# A nanobody against an SRPBCC domain protein

Our starting design was a nanobody that sat with its framework and CDR2 against a loop and the neighboring strands of the target, while CDR3 reached a helix. The target was an SRPBCC domain-containing protein from the Bacteroidota/Chlorobiota group.

Target sequence: MKKSDPPIVIKTSFDIGTATLWKALTHLPEMKNWYFEMLEAFEARKGFKTSFKVNSEDRTFTHIWEVTEVVPGEKITYSWHFEEYPGSSTSTFEISGTDHQSELVLTVWVQEDFPPGIPEFKRESCIGGWEYFLHGNLKNYLSA

Starting nanobody: EVQLVESGGGLVQAGGSLRLSCVASGIILSEHVLAWYRQPPGNERDWVATIVEDLLFYADSVKGRFTVSRDNAKNTLYLQMNSLEPEDTATYYCWDEKYDIWGQGTLVTVSS

Predicted complex (target, then binder):
């Protein structure tokens, strides 16, 4: 993934209200159910930093996040980089809707190029991972 | 068979306008993420604009001058290019993200 690439944009609709969706996206106990179970801490507060490890194949990815923008109930952005590799991105979650229906838009912008030889950093792999989380896990979590 | 066909390129004076079209067959454009790219002579392809349903995204170099749009009835993606500059000279391609498919391109030449 390169800084010159277009953003990754994934849009998902839910049959639940925006307050419920916001809580699922920002509340640690809920995030551990659909997102990353190994998350140790998270707060929807500008400047909040967290770190956790994910293993993929024979590689370790130590995720490092910093929350850079919060509009409570509407929008959260955090930066995303890895201890083991160069490259960085931002992930922005925007929600809209009513108390009965909501829409989520994820936008991912590459800020610094990722290494080209790492399969997990291919654009199609990143899109697939977000679809797994948002179209799969999150949708199932909120529909149960 | 999935195909994308660009048209509308040509020679235009600096400050002028052009509208590019990308006609799709074998897919329903409204369900896909679509983008315009351009390749200046002797350079790599650069991203220009992306449309996702009703959401529009632009490269910084074209913001305020270019507008991407879609006509679902015609299964066609458009790029309206205004205030053209010589630096906009390139072959313009449309791209479907899901299938990773490119059109053959349409040449835009902006003369000073």
């Amino acid at each position: 993934m390169k800084k010159s690439d277009p953003p990754i944009v994934i849009k998902t609709s839910f049959d639940i209200g925006t307050a419920t969706l916001w809580k699922a996206l920002t509340h640690l106990p809920e995030m551990k159910n659909w997102y990353f179970e190994m998350l140790e801490a998270f707060e929807a507060r500008k400047g909040f930093k967290t770190s956790f490890k994910v293993n993929s194949e024979d590689r370790t990815f130590t995720h490092i996040w910093e929350v850079t923008e919060v509009v409570p109930g509407e929008k959260i952005t955090y930066s995303w980089h890895f201890e083991e590799y160069p490259g960085s991105s931002t992930s922005t979650f925007e929600i809209s809707g009513t108390d009965h229906q909501s829409e989520l838009v994820l936008t991912v912008w590459v800020q610094e190029d990722f290494p080209p030889g790492i399969p997990e950093f291919k654009r199609e792999s990143c899109i697939g991972g977000w679809e797994y989380f948002l179209h799969g896990n999150l949708k199932n979590y909120l529909s149960a | 068979e999935v195909q994308l066909v660009e048209s509308g390129g040509g020679l235009v004076q600096a400050g002028g306008s052009l509208r590019l079209s990308c006609v799709a067959s074998g897919i329903i454009l409204s369900e896909h993420v679509l983008a315009w790219y351009r390749q200046p002579p002797g350079n790599e392809r650069d991203w220009v604009a992306t449309i996702v349903e009703d959401l529009l995204f632009y490269a910084d170099s074209v913001k305020g001058r270019f507008t991407v749009s879609r006509d679902n009835a015609k299964n066609t993606l458009y790029l309206q290019m205004n205030s053209l500059e010589p630096e906009d000279t390139a072959t313009y391609y449309c791209w479907d993200e899901k299938y990773d498919i490119w059109g053959q391109g349409t040449l835009v030449t902006v003369s000073s």

Numbering runs sequentially along each chain. On the nanobody, framework residues Y37 and W47 lay against the target's P6, with W47 also covering P7 and W109. In CDR2, V52, L55 and F57 rested on a patch formed by the target's P7, V9, K11 and V105, while E53 and D54 made salt bridges to K11. From CDR3, E97 paired with the target's R123 and touched I127.

All structures and binding effects here were computed, and only experiments could confirm them. Every mutation was in the nanobody, and each mutant was compared with the baseline, the best design up to that point.

## V33A and F57L

The mutant carrying V33A and F57L ranked lower than the starting design. V33, in CDR1, had only grazed the target's V9, whereas F57 had covered P7 and V9. Both side chains shrank, perhaps leaving too little nonpolar surface, but the mutant had no reliable placement to inspect.

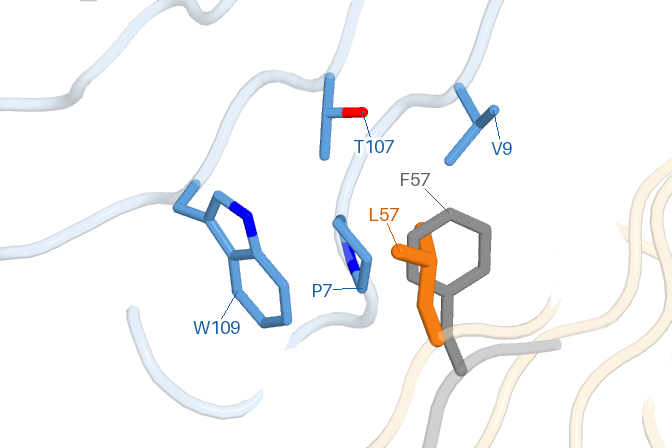
F57L near the target's P7, V9, T107 and W109, with the old side chain gray, the new one orange and target residues blue. Here and below, any dashes link polar atoms that lie close in one sampled model; some don't hold up in repeat predictions, and the text doesn't count them.

## F57Y and W95E

Together, F57Y and W95E were predicted to improve binding, and became part of the baseline. Tyrosine kept an aromatic ring on the target's P7 and V9. In CDR3, W95 had brushed R123, and the glutamate found no lasting partner. With no new contact, the source of the gain was unclear.

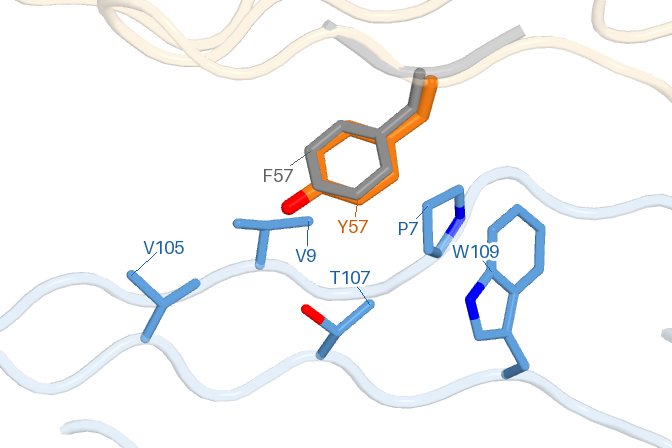
F57Y beside the target's P7, V9, V105, T107 and W109.

## L29V, V33T and T50V

With L29V, V33T and T50V, the design ranked higher, and all three were carried forward. Neither CDR1 position, 29 or 33, held a steady contact before or after. In CDR2, T50 had scarcely reached the target's P6, while valine lay against both P6 and P7. Swapping a hydroxyl for a methyl plausibly suited those proline rings, although T50V was not tested alone.

Nearby, the nanobody's D46 and W47 gained contact with the target's S4, including a backbone-to-backbone hydrogen bond from W47. E53 lost its packing against K11 but kept the salt bridge.

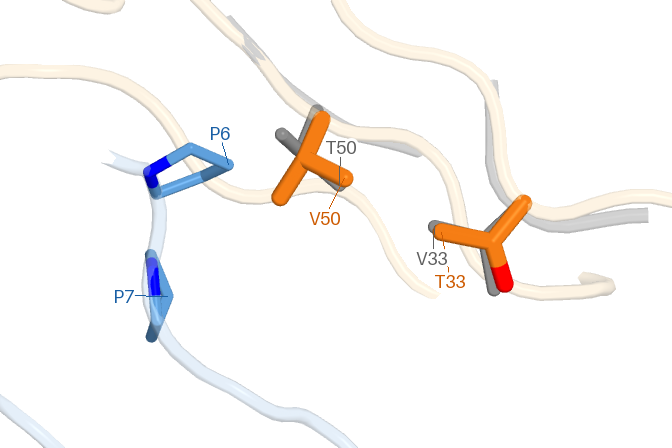
T50V and V33T, shown with the target's P6 and P7.

## V52M and E53Y

By the score, V52M with E53Y was far inferior to the baseline. V52 had rested on the target's V9, and E53 had paired with K11. The mutations lengthened one side chain and removed the other's charge. Either could have mattered, since no dependable pose emerged.

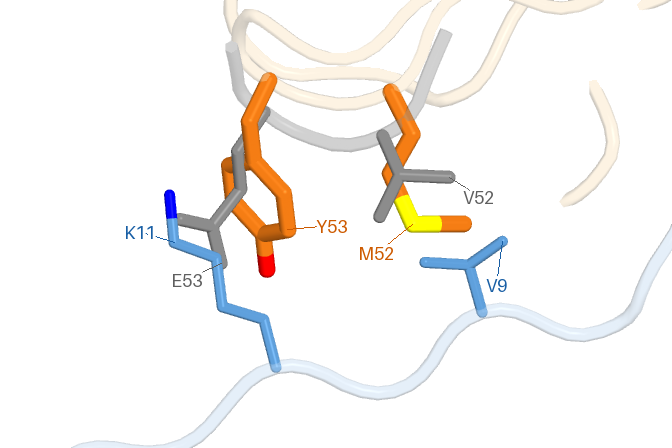
V52M and E53Y near the target's V9 and K11.

## L56I and E95W

L56I and E95W ranked far higher and gave us a new baseline. Position 56, in CDR2, stayed without a steady contact. The restored W95 now leaned on the target's R123, where glutamate had made no stable interaction, and the nanobody's Y37 gained packing against D5.

An indole ring stacks well on arginine, which may explain the gain. Yet this same tryptophan had hardly touched R123 at the start, so its surroundings probably mattered, and L56I may have contributed.

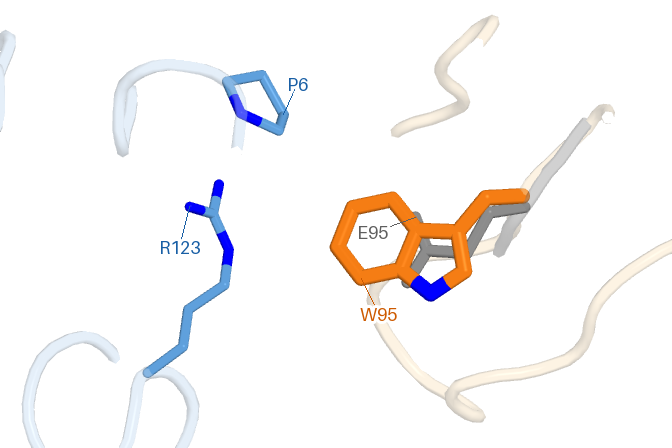
E95W with the target's P6 and R123.

## V52I, D54F and Y57I

Combining V52I, D54F and Y57I was predicted to impair binding severely. I52 still touched the target's V9. However, F54 gave up the salt bridge to K11 and gained nothing in return. Y57 by now spanned P7, V9 and W109, and isoleucine let go of V9. Either loss could have been costly.

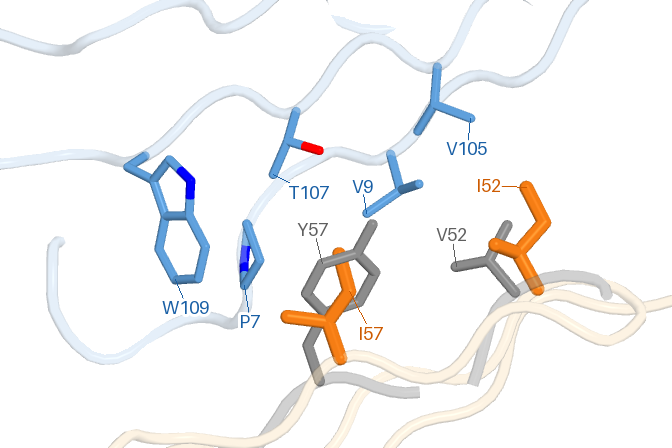
Y57I and V52I beside the target's P7, V9, V105, T107 and W109.

## A35M and V50I

The A35M and V50I mutant ranked far lower. In CDR1, methionine pressed on the target's P6, which alanine had only skimmed, while I50 kept P7 but lost P6. The nanobody's W47 gained a hydrogen bond to the S4 backbone, but Y37 lost its hydrogen bond to D5 and its packing on D5 and P6. The extra bulk may have crowded the loop away from Y37.

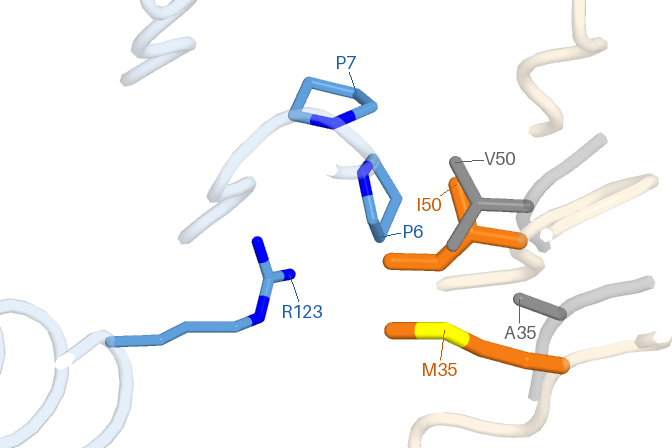
V50I and A35M with the target's P6, P7 and R123.

## V52W and E97W

V52W and E97W produced a design far inferior by the score. Large rings replaced the valine on the target's V9 and the glutamate that had met R123 and I127. Crowding and the lost salt bridge were both plausible causes, but the complex could not be modelled with confidence.

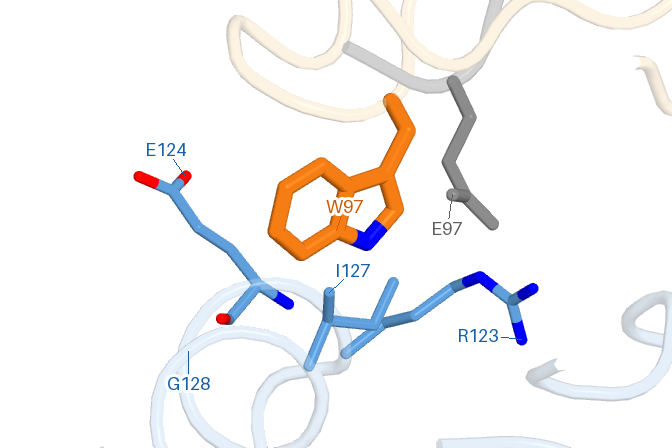
E97W near the target's R123, E124, I127 and G128.

## Y57H and E97D

For Y57H with E97D, the prediction was sharply impaired binding. Histidine retained the target's P7 and W109 but no longer reached V9. Aspartate, one carbon shorter than glutamate, kept the salt bridge to R123 but lost I127. Both mutations thus gave up nonpolar contact, a likely reason for the drop.

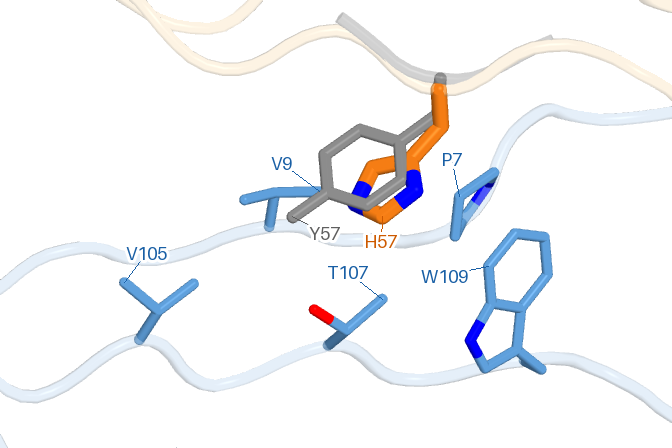
Y57H beside the target's P7, V9, V105, T107 and W109.

## V52A and E97D

Pairing V52A with E97D also ranked far below the baseline. Alanine still touched the target's V9, though with less surface to offer, and D97 again held R123 without I127. The repeat suggested that length mattered at position 97, but E97D was never tested by itself.

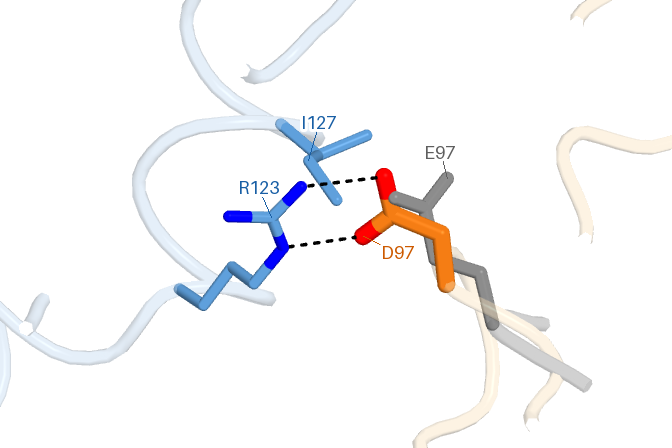
E97D with the target's R123 and I127.

## V50N and Y57R

The V50N and Y57R mutant was inferior by the score. N50 stayed on the target's P6 and traded packing against P7 for a hydrogen bond to its backbone. R57 kept P7 and W109, lost V9, and hydrogen-bonded to T107. The new polar bonds apparently did not repay the lost packing.

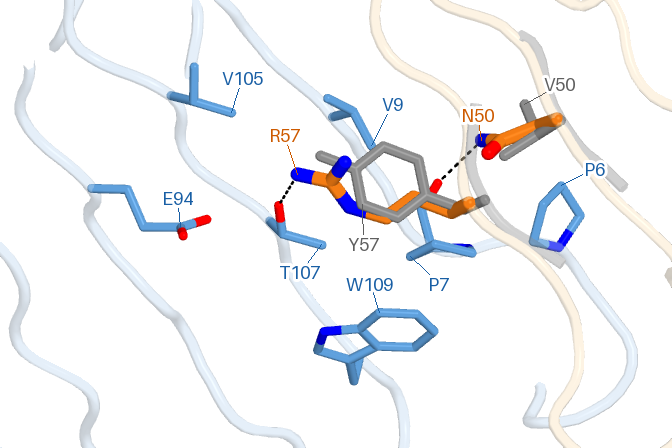
Y57R and V50N among the target's P6, P7, V9, E94, V105, T107 and W109.

## V50S, D54E and E97F

V50S, D54E and E97F together were predicted to impair binding greatly. They put a small polar group where valine had met the target's prolines, lengthened an acid paired with K11, and removed the acid facing R123. Without a trustworthy pose, their effects could not be separated.

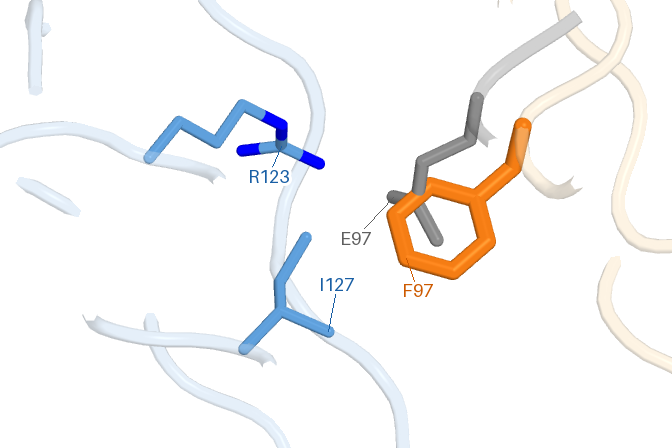
E97F near the target's R123 and I127.

## V50W, D54N and Y57V

With V50W, D54N and Y57V, the ranking fell far lower, and no convincing complex formed. Tryptophan may have been too large for valine's place at the target's P6 and P7. Asparagine lacked the charge for K11, and V57 lacked the ring that had spanned P7, V9 and W109.

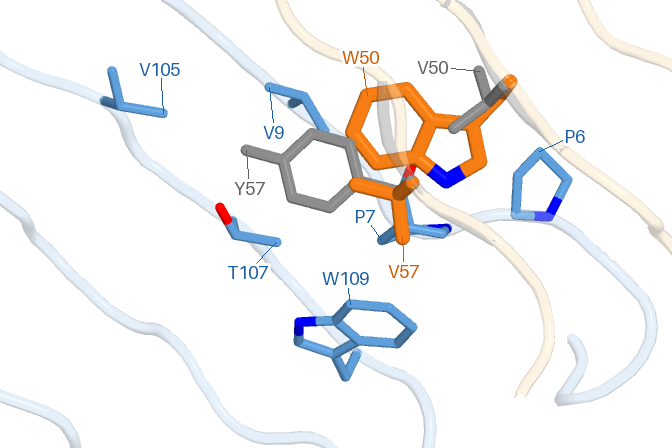
V50W and Y57V laid onto the baseline's pose, with the target's P6, P7, V9, V105, T107 and W109.

## V50T and Y57F

Reverting two positions through V50T and Y57F left the design far inferior by the score. F57 kept all of tyrosine's packing partners and added the target's T107. T50, however, lost P7 and only grazed P6. The nanobody's Y37 also lost its hold on D5, and D46 came off S4. This pointed to valine helping to seat the loop, though the missing tyrosine hydroxyl could also have counted.

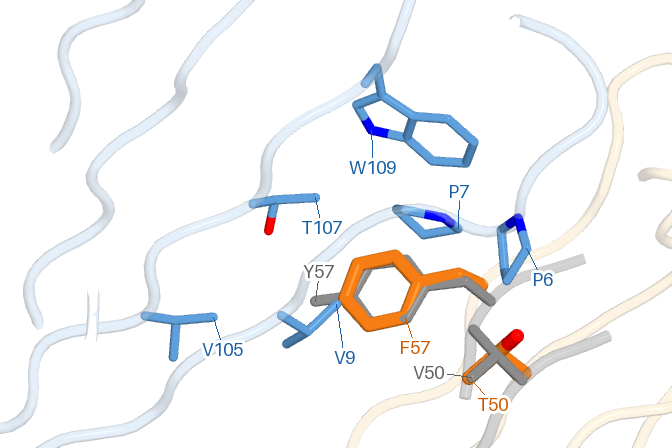
Y57F and V50T with the target's P6, P7, V9, V105, T107 and W109.

## V50A, Y57D and W95Q

The combination of V50A, Y57D and W95Q ranked far lower. It trimmed the side chain on the target's prolines, put a charge where tyrosine had covered P7, V9 and W109, and took the ring off R123. No pose was reliable enough to show which mattered most.

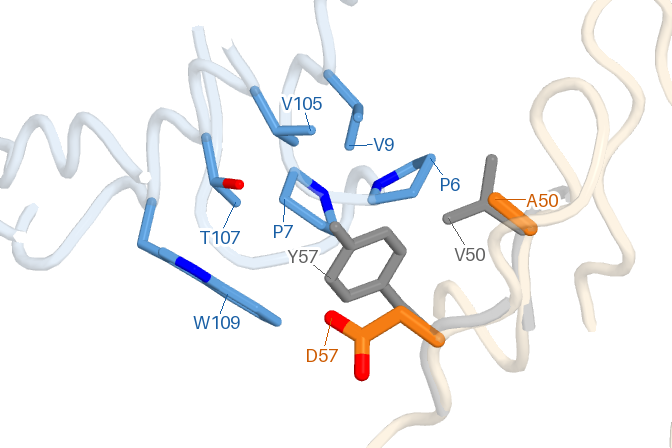
Y57D and V50A laid onto the baseline's pose, with the target's P6, P7, V9, V105, T107 and W109.

## What this target wanted from a binder

The best design was the baseline reached with L56I and E95W. It ranked far higher than the start and had a confidently predicted interface. It carried L29V, V33T, T50V, L56I and F57Y, with the original W95 restored.

Final nanobody: EVQLVESGGGLVQAGGSLRLSCVASGIIVSEHTLAWYRQPPGNERDWVAVIVEDLIYYADSVKGRFTVSRDNAKNTLYLQMNSLEPEDTATYYCWDEKYDIWGQGTLVTVSS

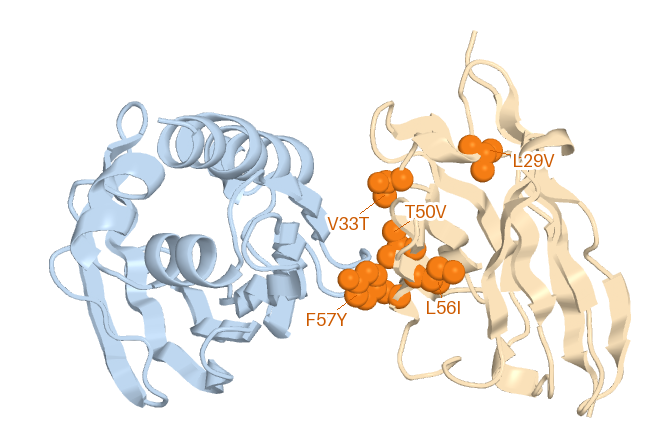
The whole final complex, with the target pale blue, the nanobody pale orange and side chains that differ from the start as orange spheres.

Along the target's S4 to P7 loop, the predictions favored the nanobody's Y37, D46 and W47, with a compact, nonpolar valine at 50 against the prolines. Across the strands, they favored valine at 52 on V9, leucine at 55 on V105, and tyrosine at 57 spanning P7, V9 and W109, with acids at 53 and 54 for K11. At the helix, they favored tryptophan at 95 against R123 and glutamate at 97, long enough to reach I127 as well.

Because mutations came in groups, these preferences remained inferences. The predictions argued against extra bulk at 35, 50 or 52, smaller or polar residues at 50, giving up the V9 contact at 57, and removing the acids that faced the target's K11 and R123.